# Reshaping a minibinder against a bacterial Fe/B12 periplasmic-binding protein

The surface this binder covers is a patchwork of helices and loops, where a cluster of glutamates lies near exposed phenylalanines, aliphatic side chains and scattered arginines and lysines. It belongs to a bacterial Fe/B12 periplasmic-binding domain-containing protein, and the binder is a helical miniprotein of 85 residues.

Target sequence: MNYLKGPQRIVCLTEETTELLYKFGKQDRIVGISSFTVRPNLAKKEKPIISTFVNAKIDKILALKPDLVIGFSDVQSSIAKELIKNGLNVWISNQRSVNEIKSFIYQLGSLVNAKKKC

Starting binder: QDYKKFVKLFEELKKEMIRLYPGDEDVDEYFDSVEGKDDSIIAGFLARAVLAWAIANGIPFDVENLTDESMEKRAKAMIESLKKQ

Predicted structure:
């Protein structure tokens, strides 16, 4: 039971979520990633690829038993709908400003550090 | 909020990515999915790409000092890096 530590099995549908988790030192929580990236990264060598940006292998995602799936934008809304229908927790962010990006970075960092001493 | 400079930078990103990865289905699919969206949505896609690029390349970012200006500077640096490939 790690409810105070936050999600332990994360599927990242976007490259920046993957890169942020690596930067936070929480890459061990990533169980699946998207294939799209502006440049090749370490995650594609280490993590199962379960989606392109707009198309997800829903059965592969379900088999990974994620406790959270993180995506971005209405572009991924059809993916989110299918994941929710299968009982998964989904966070679709939609930042459109620098301040909202700051907020997302803090929210994700807090979520995965899970206030483990609080 | 003036998103036009970020939309222009996103078009430059698209041009360079397509040049570097001609016929790549993931690249084509990504940029097709953003085509025709509102400027604010496109700016969001640019900013998140810049964030991922900066982290992947070990470029420091200071969350407290993220501004439109620093994001624009990093976007230009990302695009220049791609042009050199």
């Amino acid at each position: 039971m790690n409810y105070l530590k936050g999600p332990q099995r994360i599927v990242c549908l976007t490259e920046e979520t993957t890169e942020l988790l690596y930067k936070f030192g929480k890459q061990d929580r990533i169980v699946g990633i998207s294939s799209f990236t502006v440049r090749p990264n370490l995650a594609k060598k280490e993590k199962p690829i379960i989606s392109t940006f707009v198309n997800a292998k829903i059965d592969k995602i379900l088999a990974l038993k994620p406790d959270l799936v993180i995506g971005f934008s209405d572009v991924q809304s059809s993916i989110a709908k299918e994941l929710i229908k299968n009982g998964l927790n989904v966070w679709i962010s939609n930042q459109r400003s620098v301040n909202e990006i700051k907020s997302f970075i803090y929210q994700l960092g807090s979520l995965v550090n899970a206030k483990k001493k609080c | 909020q003036d998103y036009k400079k970020f939309v222009k930078l996103f078009e430059e990103l698209k041009k360079e990515m397509i040049r570097l990865y001609p016929g790549d289905e993931d690249v084509d699919e990504y940029f097709d999915s953003v085509e025709g969206k509102d400027d604010s949505i496109i700016a969001g896609f640019l900013a998140r790409a810049v964030l991922a690029w900066a982290i992947a390349n070990g470029i420091p970012f200071d969350v407290e000092n993220l501004t439109d200006e620093s994001m624009e500077k990093r976007a230009k640096a990302m695009i220049e890096s791609l042009k050199k490939q």

Every structure and effect on binding here is computed from a model of the complex, not measured. Each round makes substitutions in the best design so far, and they carry forward only if predicted binding improves.

## Round 1

Binder Ala52 rests against target Glu15 and Glu16, while binder Glu64 makes a backbone hydrogen bond to target Lys102. What do Ala52 to Tyr and Glu64 to Asp do?

Prediction: Computed binding goes down. Tyr52 hydrogen-bonds to target Thr37 and Asn41, and Asp64 pairs with target Lys116, but contacts elsewhere disappear. The large ring may prop the binder away.

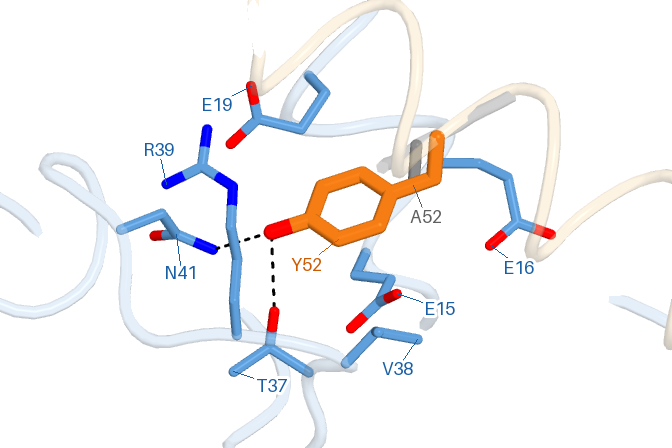
Ala52 to Tyr, with the old side chain gray, the new one orange, and target residues including Glu15 and Glu16 blue. In every panel, a dashed line is a polar contact in that particular model; the text counts only contacts that most of the models share.

## Round 2

Binder Arg48 forms a salt bridge with target Glu16, which binder Ala52 also touches. Does this acidic patch welcome Arg48 to Lys and Ala52 to Lys?

Prediction: The variant is predicted to bind far worse. Lys48 keeps the bridge, while Lys52 touches only target Glu15. Fit may matter more here than complementary charge.

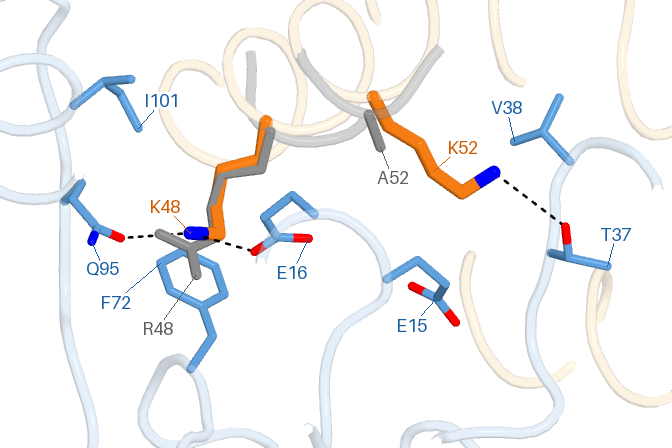
Arg48 to Lys and Ala52 to Lys beside target Glu15 and Glu16.

## Round 3

Binder Phe45 nestles among target Phe53, Phe72, Ser73 and Val75, and binder Phe61 leans on target Lys23. What follows from Phe45 to Asp and Phe61 to Gly?

Prediction: Computed binding falls sharply, and the binder cannot be placed reliably. Burying a carboxylate among hydrophobic groups is probably costly, and glycine may loosen its loop.

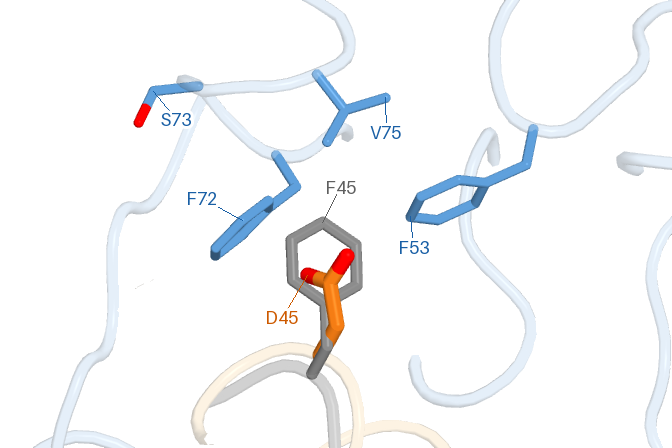
Phe45 to Asp near target Phe53, Phe72 and Val75.

## Round 4

What about Phe45 to Ala in that same hydrophobic patch, together with Leu51 to Ile, where the leucine touches target Leu20 and Ile105?

Prediction: The pair is predicted to improve binding and carries forward. Ala45 only grazes target Phe72, and Ile51 retains target Leu20, while binder Tyr3 and Phe6 now reach target Ser97 and Val98. Less bulk may let the binder settle differently, though neither substitution is tested alone.

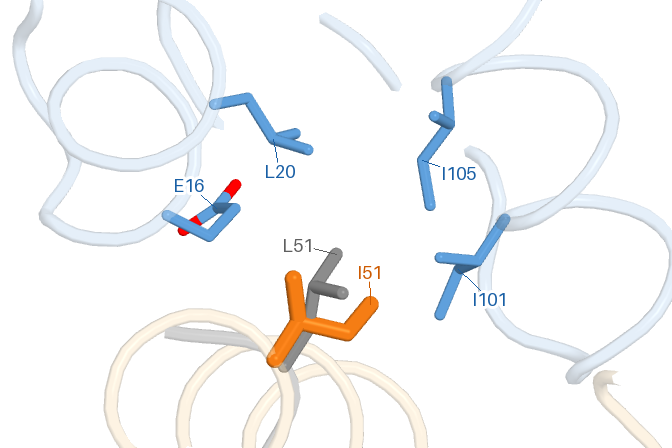
Leu51 to Ile near target Leu20, Ile101 and Ile105.

## Round 5

Binder Ser40 hydrogen-bonds to target Arg96, binder Arg48 and Ala52 face the glutamates, and binder Val63 sits against target Lys102, Ile105 and Tyr106. How do Ser40 to Tyr, Arg48 to Asn, Ala52 to His and Val63 to Trp fare?

Prediction: They are predicted to be strongly deleterious, leaving no dependable bound arrangement. Enlarging three interface side chains at once plausibly causes crowding.

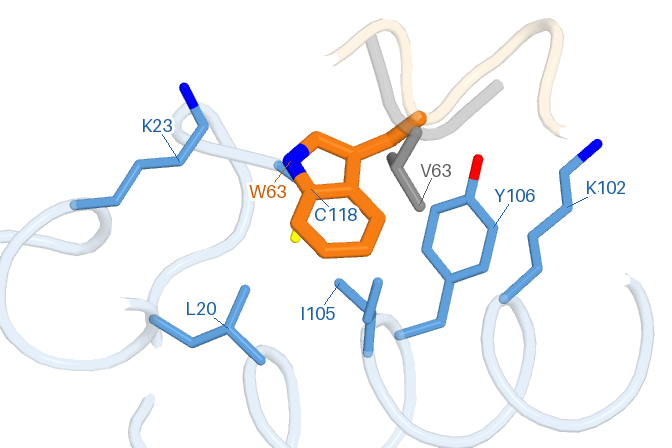
Val63 to Trp, with the variant laid onto the earlier design's pose, near target Lys102, Ile105 and Tyr106.

## Round 6

Binder Arg48 still pairs with target Glu16, and binder Thr67 skims target Val98. What comes of Arg48 to Gln and Thr67 to Asn?

Prediction: Computed binding drops steeply. Gln48 replaces the salt bridge with a hydrogen bond, Asn67 stays peripheral, and binder Tyr3 and Phe6 lose their recent packing. A wider shift in seating may be responsible.

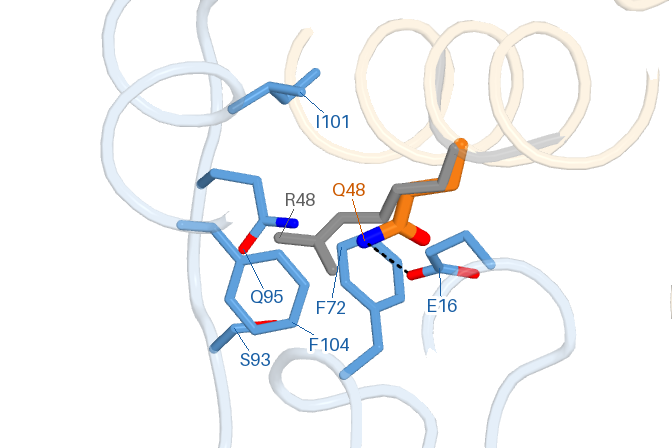
Arg48 to Gln near target Glu16, Phe72 and Gln95.

## Round 7

Binder Lys37 pairs with target Asp74, while binder Asp68 brushes target Val98. What is the effect of Lys37 to Thr with Asp68 to Leu?

Prediction: This design is predicted to bind much worse. Leu68 settles against target Val98, but Thr37 cannot form the salt bridge, a loss that probably outweighs the new contacts.

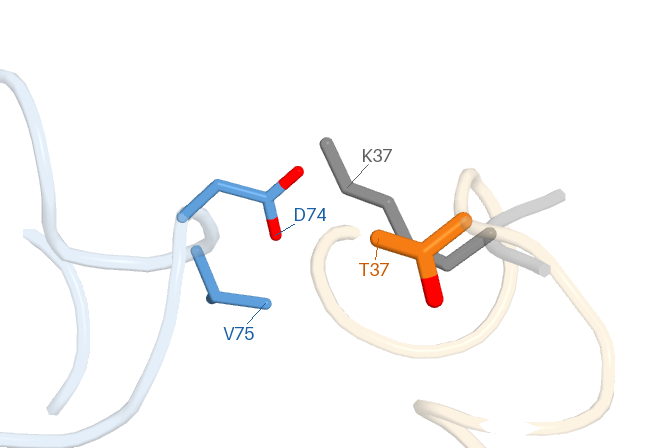
Lys37 to Thr beside target Asp74 and Val75.

## Round 8

Binder Ser33 and Ala47 make glancing contacts, near target Phe53 and Ile101 respectively. Binder Lys37 pairs with target Asp74, and binder Ile41 meets target Phe72 and Arg96. What happens with Ser33 to Ala, Lys37 to Arg, Ile41 to Phe and Ala47 to Leu?

Prediction: Computed binding goes up, and all four join the best design so far. Ala33 meets target Phe53, Arg37 preserves the bridge, Phe41 adds target Val75, and Leu47 spans target Ser97, Val98 and Ile101. Fuller hydrophobic coverage is the likely benefit.

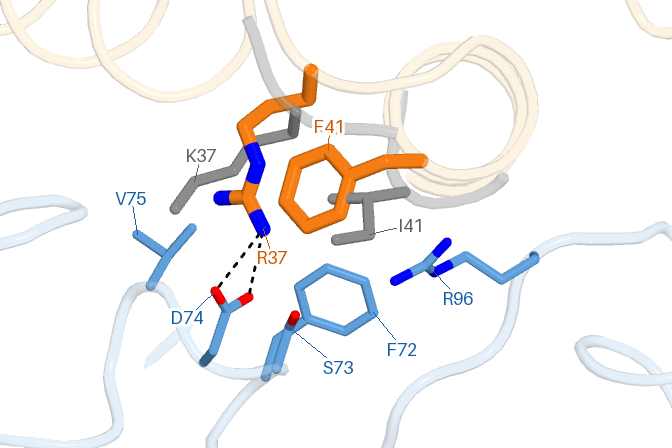
Ile41 to Phe and Lys37 to Arg near target Phe72, Asp74, Val75 and Arg96.

## Round 9

Binder Leu66 holds target Lys102 through packing and a backbone hydrogen bond, and binder Met71 touches target Val98. How does the interface respond to Leu66 to Ala and Met71 to Val?

Prediction: The substitutions are predicted to impair binding severely. Val71 still reaches target Val98, but Ala66 loses the hydrogen bond and most of the packing, suggesting that leucine helps position this loop.

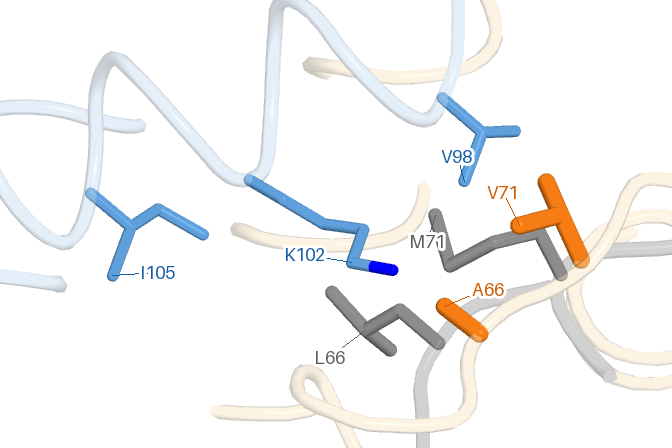
Leu66 to Ala and Met71 to Val near target Val98 and Lys102.

## Round 10

Binder Arg48 now lies against target Phe72 and Gln95 while bridging to Glu16, and binder Thr67 skims target Val98. What do Arg48 to Ala and Thr67 to Ser change?

Prediction: The pair is predicted to be neutral and is not kept. Ala48 simply touches target Glu16, and Ser67 remains marginal. The salt bridge appears dispensable in this design.

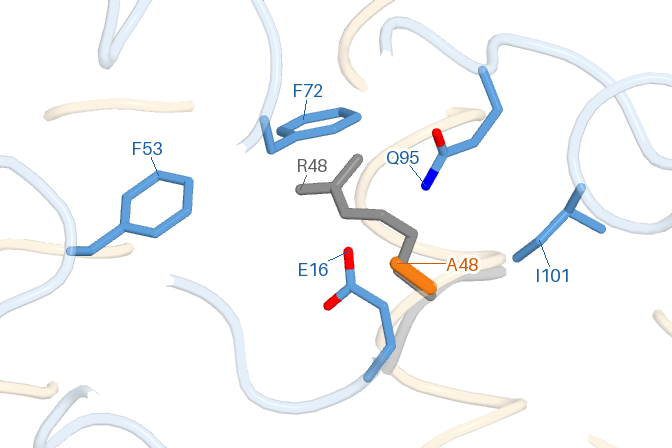
Arg48 to Ala near target Glu16, Phe72 and Gln95.

## Round 11

Binder Arg37, Asp38 and Arg48 pair with target Asp74, Arg96 and Glu16 respectively, and binder Trp53 grazes target Arg39. What results from Arg37 to Glu, Asp38 to Ser, Arg48 to Gln and Trp53 to Phe?

Prediction: Computed binding declines. The new phenylalanine rests on target Arg39, but all three bridges vanish. Repulsion between binder Glu37 and target Asp74 probably contributes.

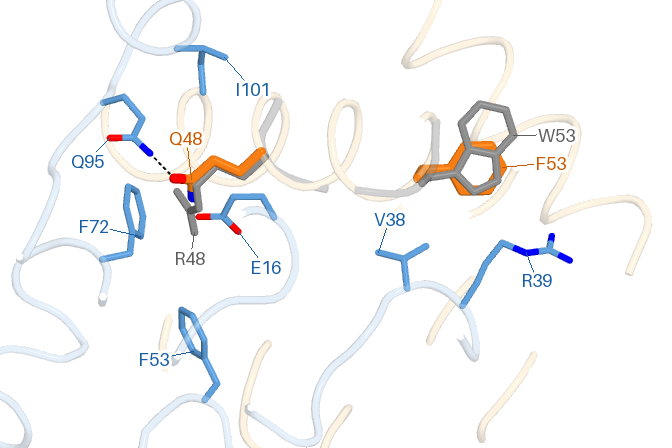
Arg48 to Gln and Trp53 to Phe near target Glu16, Arg39 and Gln95.

## Round 12

Binder Ser40 hydrogen-bonds to target Arg96, and binder Asn57 lies against target Arg39. Where do Ser40 to Tyr and Asn57 to Lys lead?

Prediction: The variant is predicted to bind worse. Target Arg96 loses that hydrogen bond and its bridge to binder Asp38, while Lys57 brings positive charge near target Arg39. Either could explain the decline.

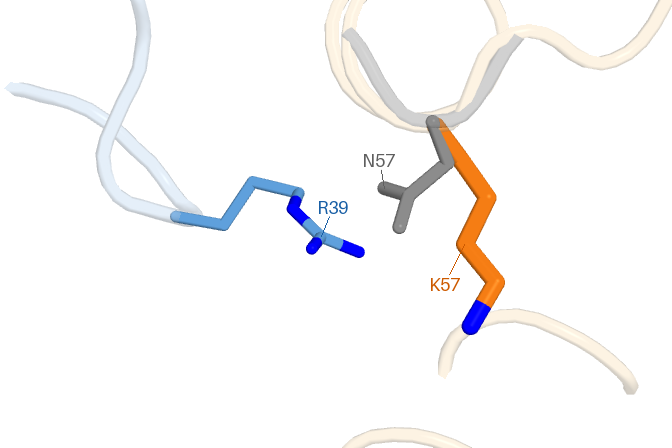
Asn57 to Lys beside target Arg39.

## Round 13

Neither Glu25 nor Arg74 of the binder contacts the target consistently. Do Glu25 to Pro and Arg74 to Tyr matter?

Prediction: Computed binding stays about level, so neither is retained. Both new side chains also lack lasting target contacts, which likely explains the tolerance.

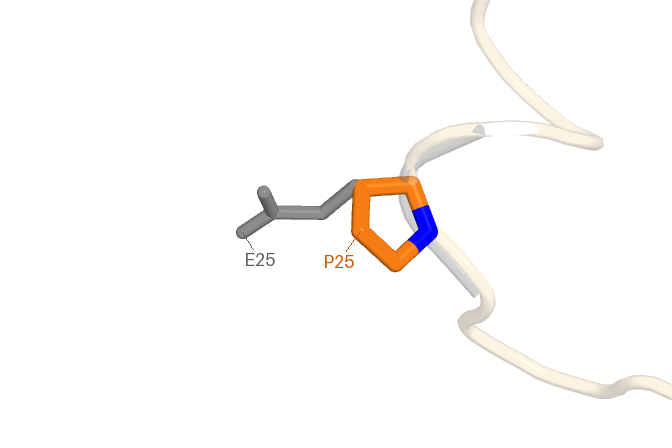
Glu25 to Pro, with no target residue near enough to draw.

## Round 14

Binder Met17 covers target Phe36 and Val38, and binder Arg48 pairs with target Glu16. How do Met17 to Thr and Arg48 to Lys compare?

Prediction: They are predicted to make little difference and are left behind. Lys48 maintains the bridge, while Thr17 scarcely reaches target Val38, so the methionine's packing seems to contribute little.

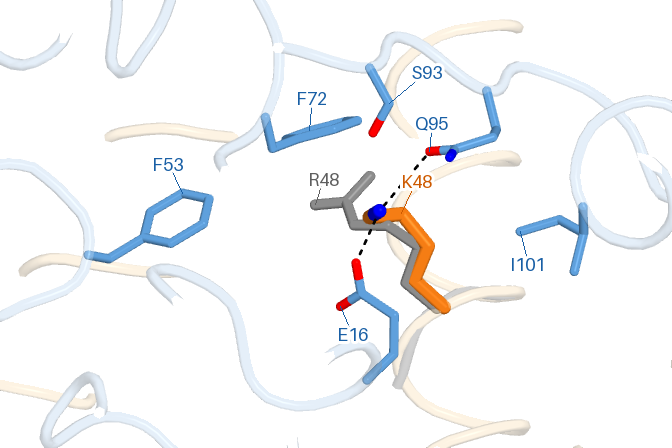
Arg48 to Lys near target Glu16, Phe72 and Gln95.

## Round 15

Binder Tyr30 lies against target Phe36 and Phe53, while binder Ser40, Ala52 and Asn57 meet the target's Arg96, glutamates and Arg39 respectively. What happens with Tyr30 to Glu, Ser40 to Trp, Ala52 to Tyr and Asn57 to Asp?

Prediction: Computed binding plunges. Asp57 gains a bridge to target Arg39, but Glu30 loses target Phe53, Trp40 lacks the serine's hydrogen bond, and Tyr52 retains only target Glu15. These losses probably swamp the gain.

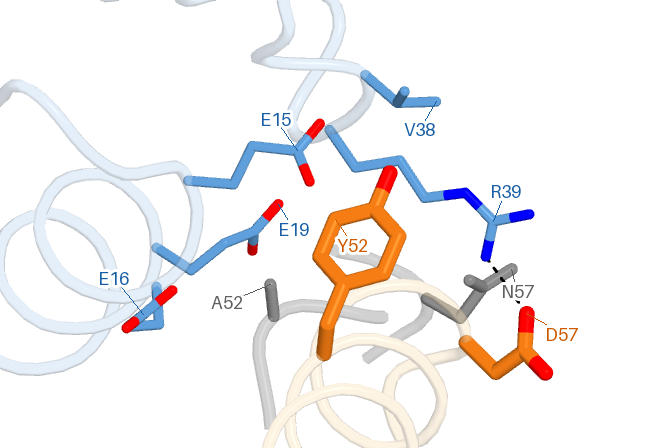
Ala52 to Tyr and Asn57 to Asp near target Glu15 and Arg39.

## Round 16

Binder Phe41 reaches target Val75, binder Leu47 covers target Val98, binder Ala49 brushes target Glu15, and binder Asn57 meets target Arg39. What about Phe41 to Ile, Leu47 to Met, Ala49 to Gly and Asn57 to Tyr?

Prediction: The combination is predicted to be deleterious. Met47 and Tyr57 keep the same partners, but Ile41 gives up target Val75. Glycine may also destabilize the binder's third helix.

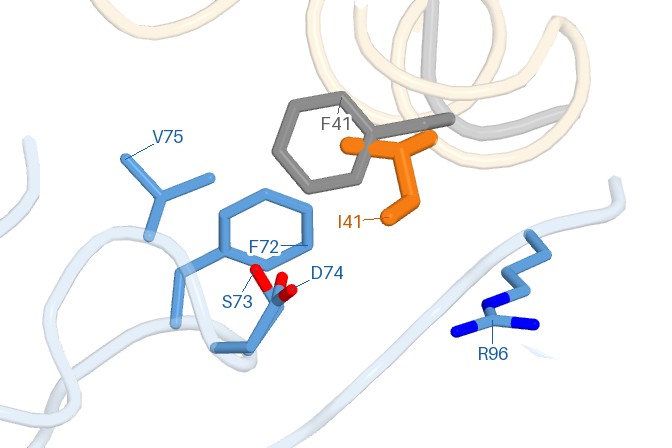
Phe41 to Ile near target Phe72, Val75 and Arg96.

## Round 17

Binder Ala33 touches target Phe53, and binder Arg37 pairs with target Asp74. What does reverting them, Ala33 to Ser and Arg37 to Lys, do?

Prediction: Computed binding is essentially unchanged, so Ala33 and Arg37 stay. Ser33 makes only light contacts, and Lys37 keeps the bridge. This suggests that round 8 owes its gain mainly to binder Phe41, Leu47 or both.

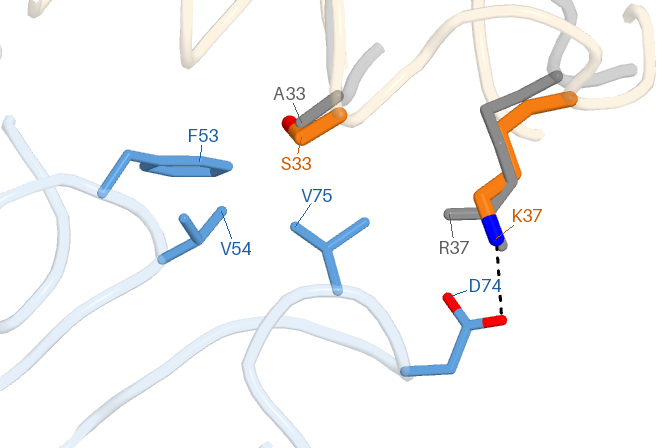
Ala33 to Ser and Arg37 to Lys near target Phe53 and Asp74.

## Round 18

Binder Leu13 rests on target Val38, and binder Arg48 bridges to target Glu16. How does Leu13 to Tyr combine with Arg48 to Ala?

Prediction: The pair is predicted to be beneficial and is kept. Tyr13 only skims target Glu15 and Phe36, and Ala48 touches target Glu16, but binder Tyr21 and Asp24 now engage target Arg39. Since Ala48 belongs to a neutral pair in round 10, the tyrosine may help indirectly by shifting the first helix.

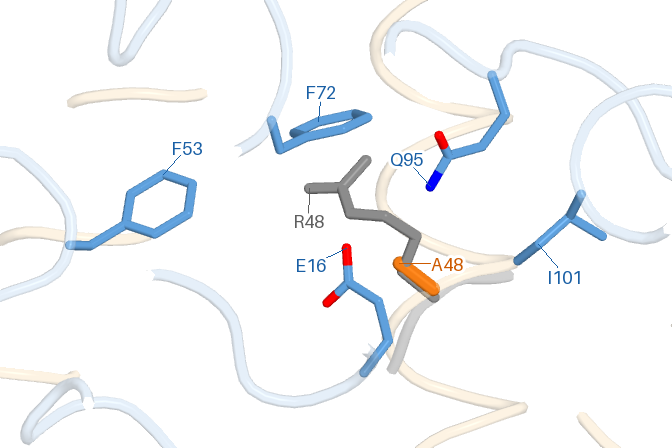
Arg48 to Ala near target Glu16, Phe53 and Phe72.

## Round 19

Binder Ala52 sits against target Glu15, Glu16 and Glu19, and binder Glu64 makes its backbone hydrogen bond to target Lys102. What follows from Ala52 to Asp and Glu64 to Tyr?

Prediction: The variant is predicted to bind far worse. Asp52 lies close to target Glu15 and Glu19, which probably repel it, and Tyr64 loses the hydrogen bond.

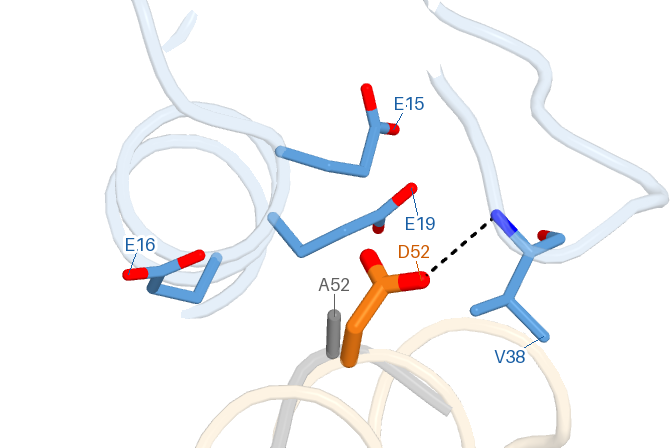
Ala52 to Asp among target Glu15, Glu16 and Glu19.

## What this target wants from a binder

The overall best design comes from round 18 and is predicted to bind far better than the start, with a confidently modelled interface. It carries Leu13 to Tyr, Ser33 to Ala, Lys37 to Arg, Ile41 to Phe, Phe45 to Ala, Ala47 to Leu, Arg48 to Ala and Leu51 to Ile.

Final binder: QDYKKFVKLFEEYKKEMIRLYPGDEDVDEYFDAVEGRDDSFIAGALLAAVIAWAIANGIPFDVENLTDESMEKRAKAMIESLKKQ

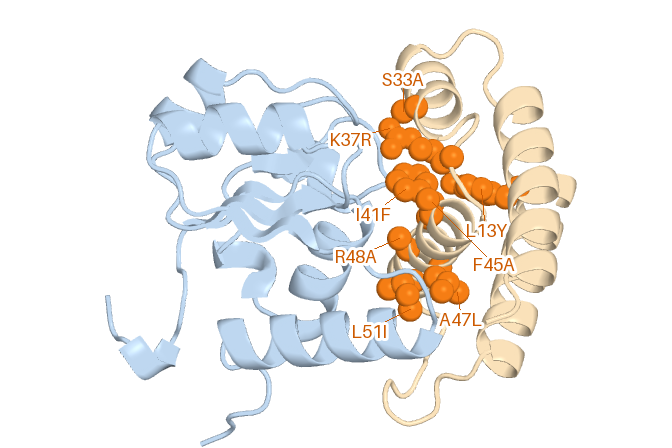
The final complex, with the target pale blue, the binder pale orange, and side chains that differ from the start as orange spheres.

Because substitutions always come in groups, preferences at single positions are inferences. The predictions favor a largely hydrophobic face on the binder's third helix: Phe41 against target Phe72 and Val75, Leu47 over target Val98, and Ile51 and Ile55 on target Leu20. Alanine suffices at binder positions 45 and 48, and looks preferable at 52, where every larger residue tried accompanies weaker predicted binding.

Around that core, they favor lysine or arginine at binder position 37 for target Asp74, and binder Asp38 and Ser40 for target Arg96. Binder Tyr30 supplies an aromatic partner for target Phe36 and Phe53, while the binder loop carrying Val63, Glu64 and Leu66 holds target Lys102.

The predictions argue against bulk at binder positions 40 and 52, negative charge at 37, 45 and 52, and trimming Leu66. At the target's glutamate cluster, they favor a close fit over extra positive charge.